Engineer: The target is an HTH gntR-type domain-containing protein, with this sequence: MSEVSVDVADPTPPFEQVRRQLAALIETGQIPHDERLPSVRQLAGDLGLATGTVARAYKELEAAGLVQTRRGGGTRAWHPVSGGAEARLRRSAAVFVAEIAALGVTPHQARAAVDDAFAALRDEPGPASAPATAQ

The starting design is a 65-residue minibinder: PSDRERLMAAYGEARREAVAAAGSAPPEEIVRRLMARFRERHGELPYSEDDPRDYLQLTILKARQ

Folding the sequences together gives this model.
């Protein structure tokens, strides 16, 4: 979990700094839905924090519905499927459209290419059947 | 001011005190003194004292670098 850190120049309490960074990673999909988070003890050790600091952050994430604690003590990311998936789709589509618009690709051409990509994914039989060249 | 605004102001004040005291005594002694002041000023917190103690410890270490 190398993307989480505490900055003491920020007067925001350490537990809230941890909470907001994890929430952002979960909401943006950088931590995927149902991904296992480090234990409270492991993350506290990694950050040089007391376990109570990280435990508070995890409790607030659970209260906000962004993590789910399993029987047996594991904690997993819990992303609202509809909102998260839709937001990720829109961002990916915006990046895609920006790239191909620079090439002069029309929307009709773009839609056809996307349809072809889905067809290829559905029909992919294995690595040996997809020559990229005239072979 | 809201409870959140009061808490952030408290951490800001504690940060300034920790920076000013860094290097004047062993870090553990500074933390103990400032935690006592924090507790007196703000009473019982809705969460454990681990968090403000972590903040003070990290602040002192940063200031001594």
């Amino acid at each position: 979990m190398s993307e989480v850190s505490v900055d003491v120049a920020d007067p925001t309490p350490p537990f809230e700094q941890v909470r907001r960074q994890l929430a952002a990673l979960i909401e943006t999909g950088q931590i995927p839905h149902d991904e296992r988070l480090p234990s409270v003890r492991q993350l506290a050790g990694d950050l040089g924090l007391a376990t109570g600091t990280v435990a508070r952050a995890y409790k607030e994430l659970e209260a906000a519905g962004l993590v789910q604690t399993r029987r047996g003590g594991g904690t997993r990311a819990w992303h609202p499927v509809s909102g998260g998936a839709e937001a990720r789709l829109r961002r990916s589509a915006a990046v895609f459209v920006a790239e191909i618009a620079a090439l002069g690709v029309t929307p009709h051409q773009a839609r056809a290419a996307v349809d072809d990509a889905f067809a290829a994914l559905r029909d992919e039989p294995g690595p040996a059947s997809a020559p990229a060249t005239a072979q | 001011p809201s409870d959140r605004e009061r808490l952030m102001a408290a951490y800001g004040e504690a940060r300034r005190e920790a920076v000013a005291a860094a290097g004047s005594a062993p870090p553990e002694e500074i933390v103990r003194r400032l935690m006592a002041r924090f507790r007196e000023r703000h009473g019982e917190l809705p969460y454990s004292e681990d968090d403000p103690r972590d903040y003070l410890q990290l602040t002192i270490l940063k200031a001594r670098q």

How does it sit on the target?

Analyst: The structures are computed, so every effect on binding is a prediction rather than a measurement. The binder mainly uses its first and third helices. From helix 1, Arg4 forms a salt bridge with target Glu16, Tyr11 lies against target Pro11, Pro13 and Pro14, and Arg15 hydrogen-bonds to the backbone of target Val8.

From helix 3, Asp50, Asp51 and Asp54 hydrogen-bond to the target backbone at Gly52, Phe15 and Ala50, respectively. Further along, Tyr55, Leu58 and Lys62 gather around Val8 in the target's N-terminal loop.

Engineer: Binder Leu7, in helix 1, just grazes target Pro13. Would you expect L7V to destabilise the complex?

Analyst: Yes, it is likely destabilised a great deal. The mutant has no reliable binding arrangement, so there are no new contacts to interpret. Valine is shorter and branches at its beta carbon, which suits helices poorly, so it may weaken the binder's own structure.

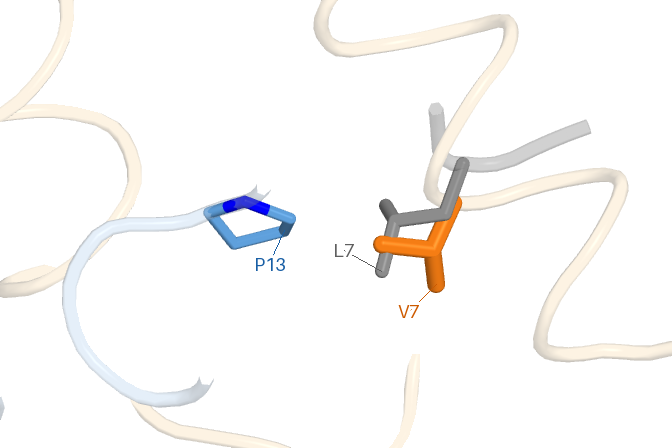
L7V is shown near target Pro13, with the old side chain gray, the new one orange and target residues blue. Throughout, dashed lines are the polar contacts of just the one model drawn; only those that persist from model to model count as bonds in the text.

Engineer: Binder Leu58, in helix 3, rests against target Val6 and Val8. How would you tag L58V: better, worse or tie?

Analyst: Worse by a wide margin in the prediction, with no dependable placement on the target. Valine is still hydrophobic, but probably too short to reach both target valines.

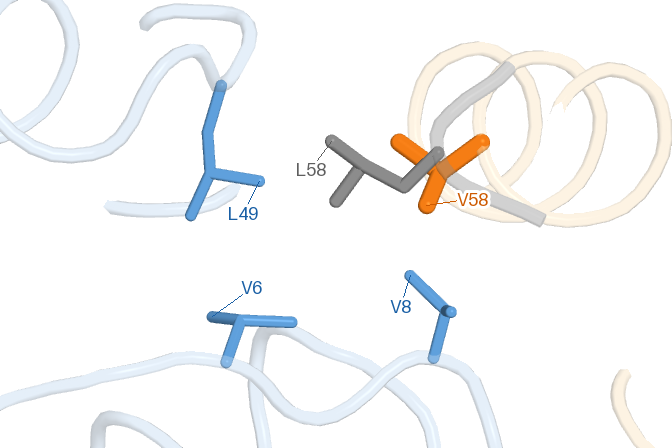
L58V is shown with target Val6, Val8 and Leu49.

Engineer: L58Q puts glutamine at that same contact with target Val6 and Val8. Is it worse at binding than the starting design?

Analyst: Yes, it is predicted to be far worse, and its position is uncertain. Glutamine has the length, but its polar amide is a poor partner for valines. Together, the two mutants suggest a need for both reach and hydrophobicity.

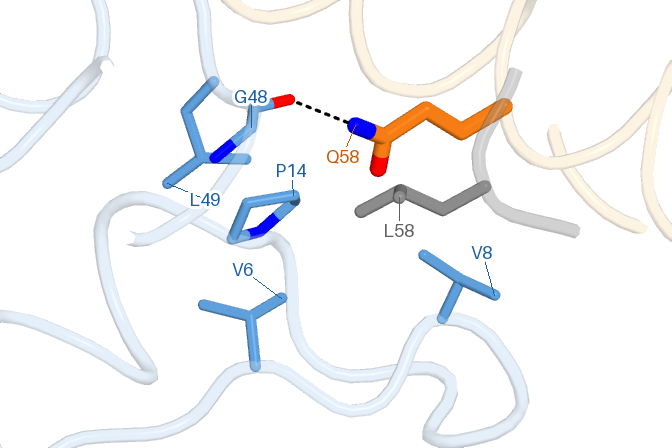
L58Q is shown with target Val6, Val8, Pro14, Gly48 and Leu49.

Engineer: Binder Arg4, in helix 1, pairs with target Glu16. Would R4L destabilise the complex?

Analyst: Yes, severely, according to the prediction, and no clear docking emerges. Leucine cannot form the salt bridge, which may anchor this end of the helix.

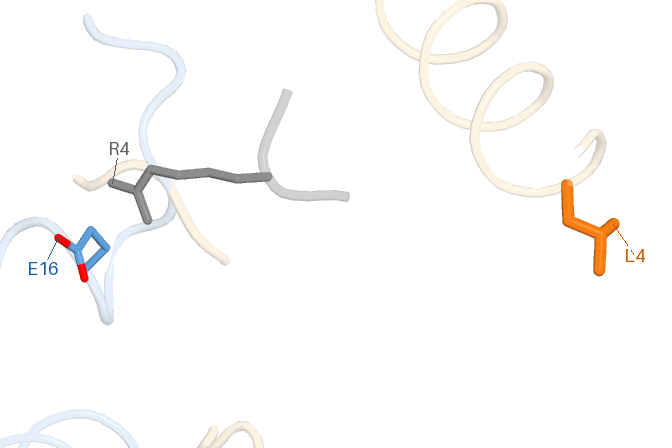
R4L is overlaid on the earlier design's pose, beside target Glu16.

Engineer: Binder Asp50, in helix 3, contacts target Ala50 and hydrogen-bonds to the backbone of target Gly52. Is D50S better, worse or a tie?

Analyst: Much worse, as modelled, with no settled binding mode. Serine can hydrogen-bond, but it is shorter and neutral. Target Gly52 lies near the start of a helix, where exposed backbone NH groups probably favor a carboxylate.

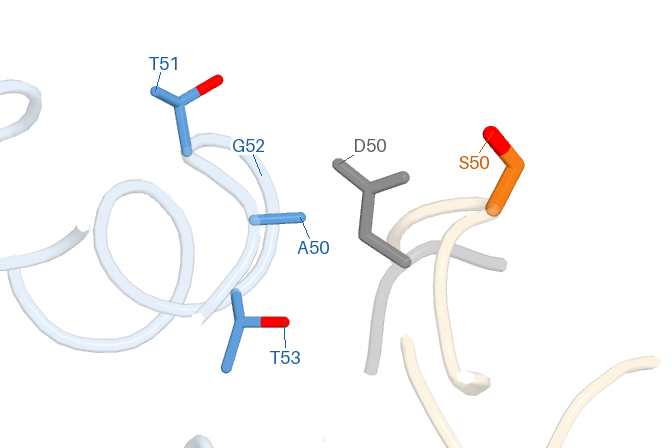
D50S is overlaid on the earlier design's pose, with target Ala50, Thr51, Gly52 and Thr53.

Engineer: Binder Pro52, in helix 3, has no consistent contact with the target. Does P52L bind worse than the starting design?

Analyst: No, it is predicted to bind better, and it becomes the template, the design on which further substitutions are made. Leu52 makes no lasting target contact either, so contacts don't explain the gain. Leucine may steady the helix that presents the neighbouring aspartates, since proline lacks a backbone NH and restricts the chain's shape.

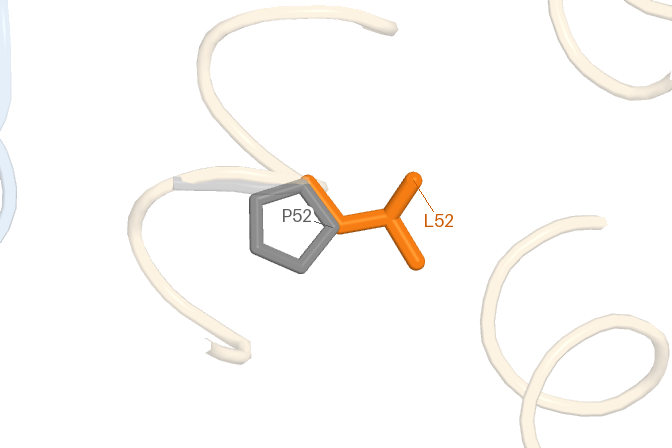
P52L is shown with no target residue near enough to draw.

Engineer: Binder Met8, in helix 1, brushes target Pro11, Thr12 and Pro13. Would you expect M8S to destabilise the complex?

Analyst: No, the complex is likely stabilised, and the template now carries both P52L and M8S. Ser8 skims the same residues. Elsewhere, binder Arg4 gains contact with target Phe15 and a salt bridge with target Glu60, though it also nears the like charge of target Arg56. Binder Asp51 loses contact with target Pro13. The smaller side chain may let helix 1 settle differently.

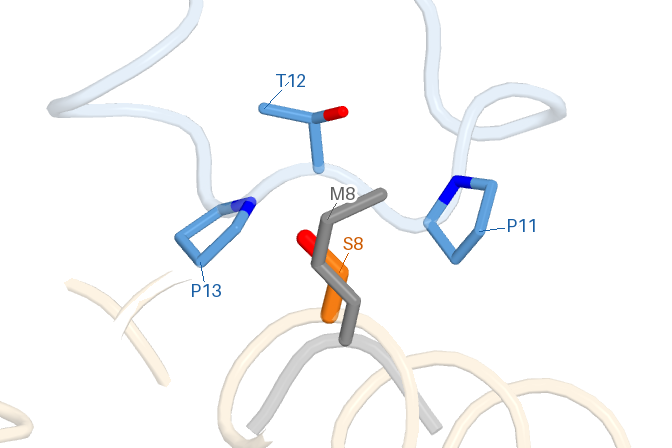
M8S is shown with target Pro11, Thr12 and Pro13.

Engineer: Binder Arg15, in helix 1, hydrogen-bonds to the backbone of target Val8 and leans on target Ala9. Better, worse or tie for R15I?

Analyst: Worse, with a large predicted loss and no trustworthy placement. Isoleucine's side chain cannot donate a hydrogen bond, so it probably lets go of the target loop.

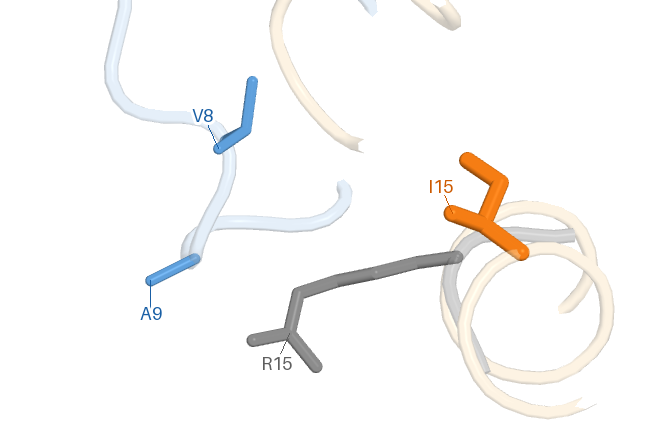
R15I is overlaid on the earlier design's pose, beside target Val8 and Ala9.

Engineer: Binder Gly12, in helix 1, hardly reaches target Pro11. Is G12R worse at binding than the template?

Analyst: No, their predicted binding is comparable, so the template keeps glycine. Arg12 and binder Tyr11 both settle against target Pro11. Binder Arg15 adds a hydrogen bond to the backbone of target Ala9, and binder Asp51 regains target Pro13. Why these additions bring no clear benefit isn't evident from the contacts.

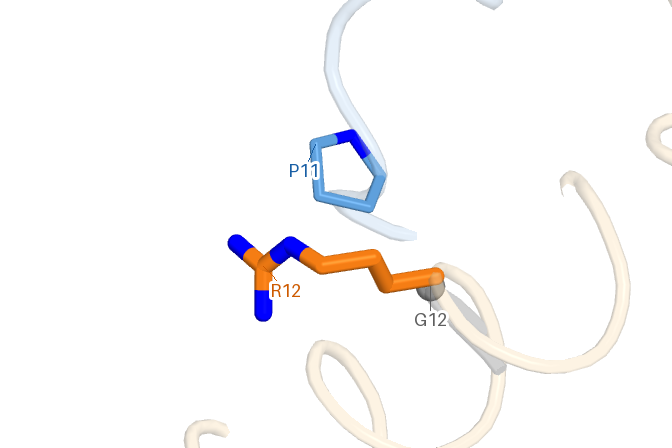
G12R is shown beside target Pro11.

Engineer: R15V replaces the binder arginine that holds target Val8 and Ala9 with valine. Would that destabilise the complex?

Analyst: Yes, the expected loss is large, and the bound arrangement is unresolved. Like isoleucine, valine is beta-branched and has no side-chain donor, so it probably fails to hold the target backbone.

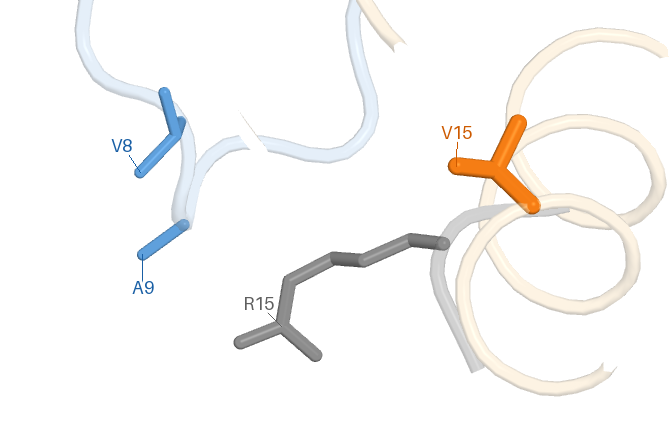
R15V is shown with target Val8 and Ala9.

Engineer: Binder Thr59, in helix 3, makes only glancing contact with target Val8. How would you tag T59W?

Analyst: Far worse in the prediction, with no convincing fit to the target. A light contact need not mean spare room, and tryptophan may crowd the target loop or neighbouring binder side chains.

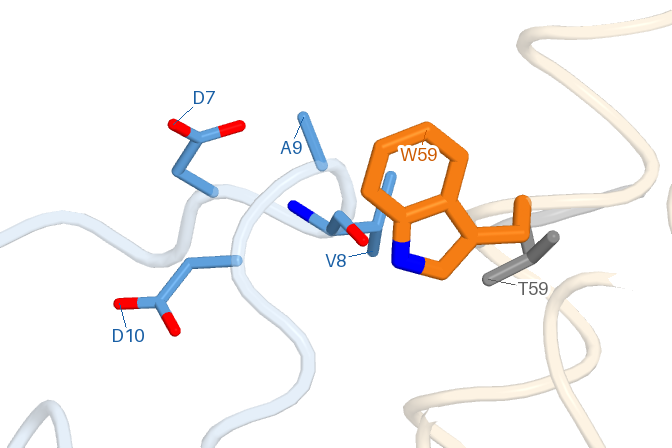
T59W is overlaid on the earlier design's pose, with target Asp7, Val8, Ala9 and Asp10.

Engineer: In the template, Tyr11 of helix 1 lies against target Pro13 and Pro14. Is Y11V worse at binding?

Analyst: Yes, it is predicted to be much worse, and it cannot be placed reliably. Aromatic rings stack well against prolines, and valine probably offers too little surface to cover this pair.

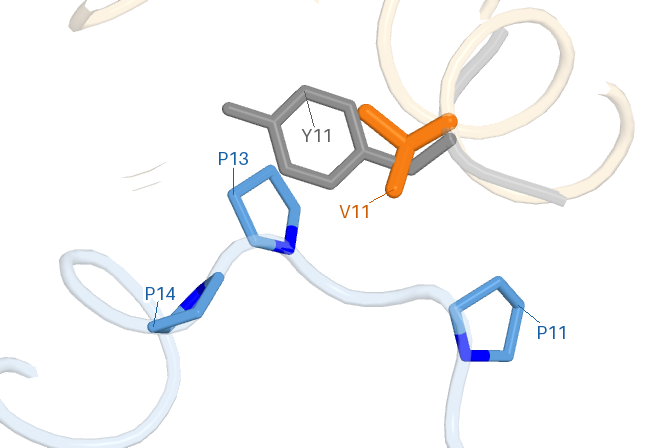
Y11V is overlaid on the earlier design's pose, with target Pro11, Pro13 and Pro14.

Engineer: Binder Tyr55, in helix 3, nestles among target Val8, Pro11 and Pro14 and hydrogen-bonds to that valine's backbone. Would Y55F destabilise the complex?

Analyst: No, stability likely stays about the same, and the template keeps tyrosine. Phe55 loses the hydrogen bond but touches the same residues. Binder Tyr11 gains contact with target Pro11, and binder Lys62 forms a salt bridge with target Asp7. The ring seems to matter more than the hydroxyl, although those gains may mask a cost.

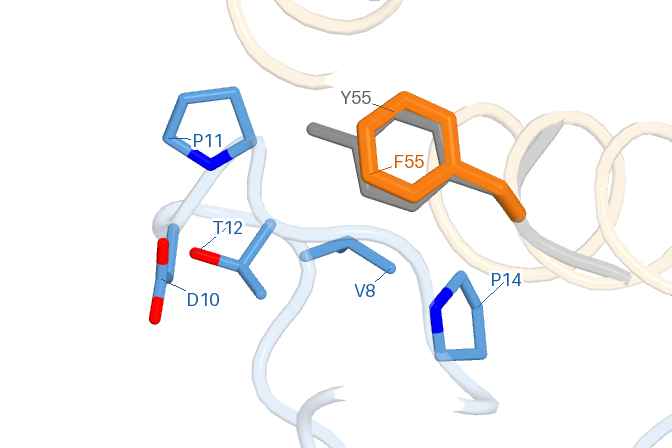
Y55F is shown with the old binder overlaid on the new pose, among target Val8, Asp10, Pro11, Thr12 and Pro14.

Engineer: T59M puts methionine where binder Thr59 grazes target Val8. Better, worse or tie?

Analyst: Worse, with a steep computed drop and no well-defined complex. Even a flexible side chain fails where tryptophan does, which suggests limited space, though losing threonine's hydroxyl could also explain both.

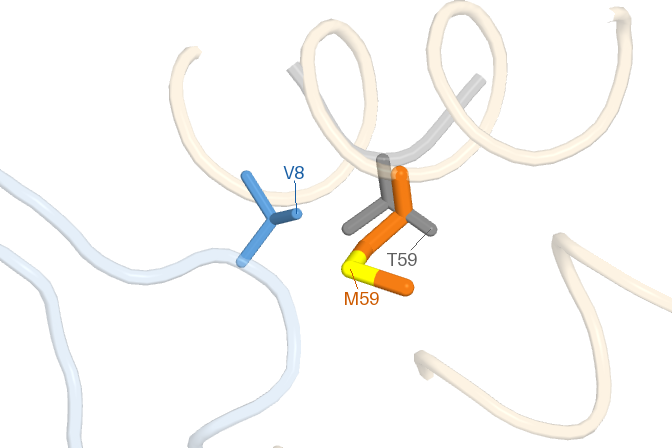
T59M is shown beside target Val8.

Engineer: R15K puts lysine where binder Arg15 bonds to the backbone of target Val8 and touches target Ala9. Is it worse at binding than the template?

Analyst: No, they are comparable as modelled, and arginine stays. Lys15 hydrogen-bonds to the backbone of target Ala9 instead. Set beside isoleucine and valine, this suggests that the position needs a long, positively charged donor, with some freedom in which carbonyl it meets.

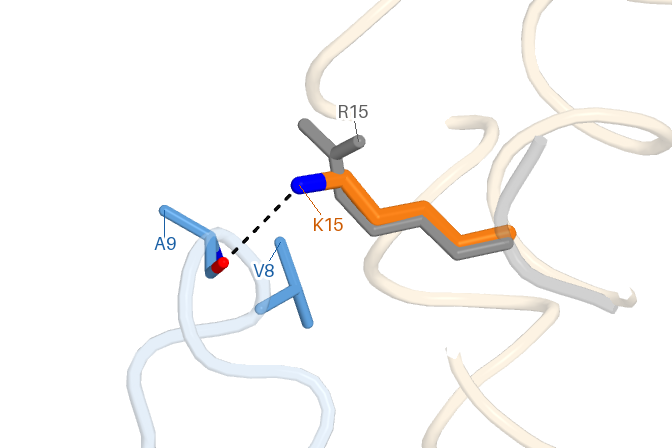
R15K is shown with target Val8 and Ala9.

Engineer: Binder Asp54, in helix 3, sits against target Leu49 and Ala50, hydrogen-bonding to that alanine's backbone and to target Thr53. Would D54I destabilise the complex?

Analyst: Yes, it is likely much less stable, and no credible docking remains. Isoleucine might seem suited to the nearby leucine, but it makes neither hydrogen bond and may bury polar target groups without partners.

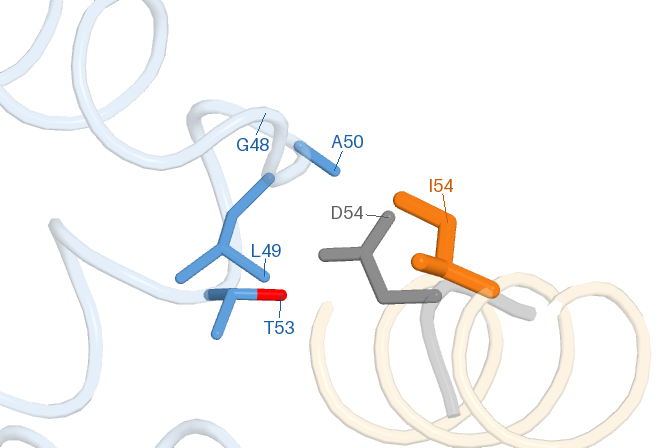
D54I is shown with target Gly48, Leu49, Ala50 and Thr53.

Engineer: Binder Leu58 still contacts target Val6 and Val8. How would you tag L58V with P52L and M8S present?

Analyst: Far worse again in the prediction, with its position on the target undetermined. The two retained substitutions apparently cannot make up for valine's shorter reach or poorer fit to a helix.

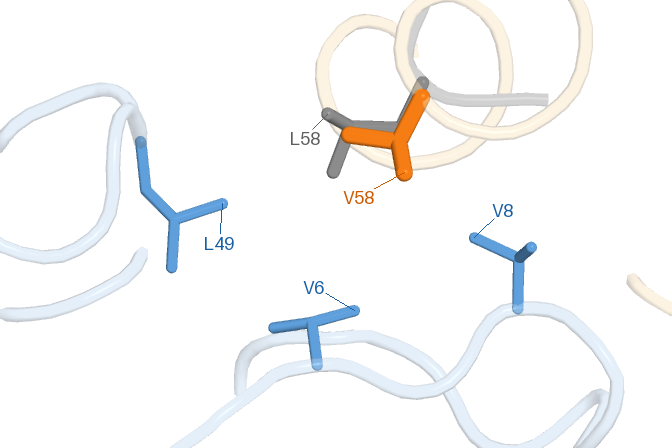
L58V is shown beside target Val6, Val8 and Leu49.

Engineer: Binder Lys62, in helix 3, lies against target Val8. Is K62L worse at binding than the template?

Analyst: Yes, it is predicted to be worse, so lysine stays. Leu62 only skims that valine. Lysine's long hydrocarbon stem probably supplies a nonpolar contact that leucine struggles to reach.

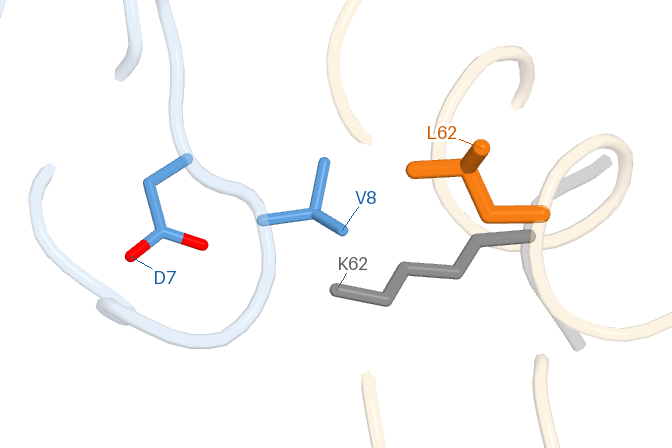
K62L is shown with target Asp7 and Val8.

Engineer: In the template, binder Asp50 rests against target Ala50. Would you expect D50N to destabilise the complex?

Analyst: Yes, it is likely destabilised. Asn50 keeps that contact, and binder Tyr11 gains target Pro11, but binder Arg4, Leu7 and Leu58 lose their packing against target Glu16, Phe15 and Val8, respectively. Asparagine is close to aspartate in size, so together with D50S this suggests that the negative charge helps seat the binder.

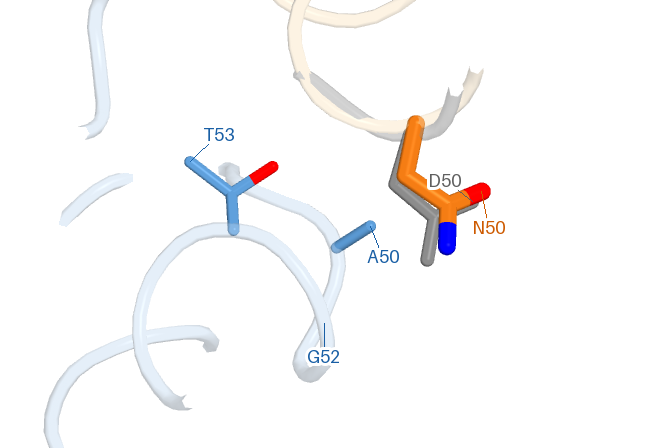
D50N is shown with target Ala50, Gly52 and Thr53.

Engineer: Which design comes out best overall?

Analyst: The one carrying P52L and M8S. It is predicted to bind far better than the starting design, and its interface is modelled with confidence. Its sequence is: PSDRERLSAAYGEARREAVAAAGSAPPEEIVRRLMARFRERHGELPYSEDDLRDYLQLTILKARQ

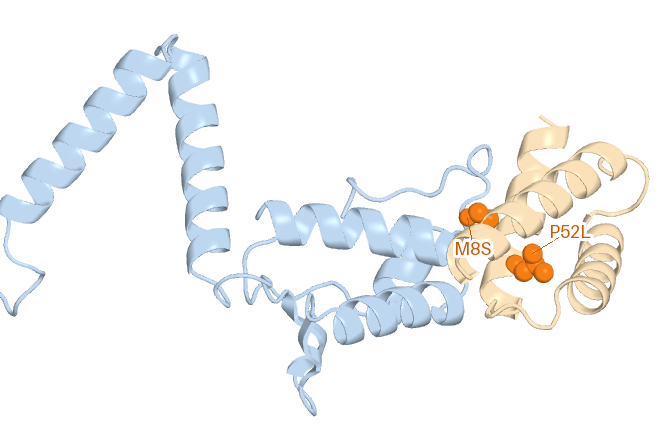
The whole final complex is shown with the target pale blue, the binder pale orange and the side chains from M8S and P52L as orange spheres.

Engineer: What does this target want from a binder?

Analyst: The predictions favor nonpolar cover for the valines and prolines near the target's N-terminus. On the binder, that means aromatic rings at 11 and 55, with tyrosine or phenylalanine serving at 55, leucines at 7 and 58, and the long stem of Lys62.

They also favor well-placed polar groups. Binder Asp51 and Asp54 hydrogen-bond to the target backbone, though Asp51 is untested by substitution, and binder Asp50 appears to need its charge. Binder Arg4 pairs with target Glu16 and Glu60, while arginine or lysine at binder position 15 holds the backbone of the target loop.

The predictions argue against valine at binder positions 7, 11, 15 or 58, a polar amide at 58, bulk at 59, and neutral replacements at 4, 15, 50, 54 or 62. Both gains come from positions with little or no target contact, so they favor keeping the main contacts intact and adjusting their surroundings, with a small serine at 8 and a helix-friendly leucine at 52.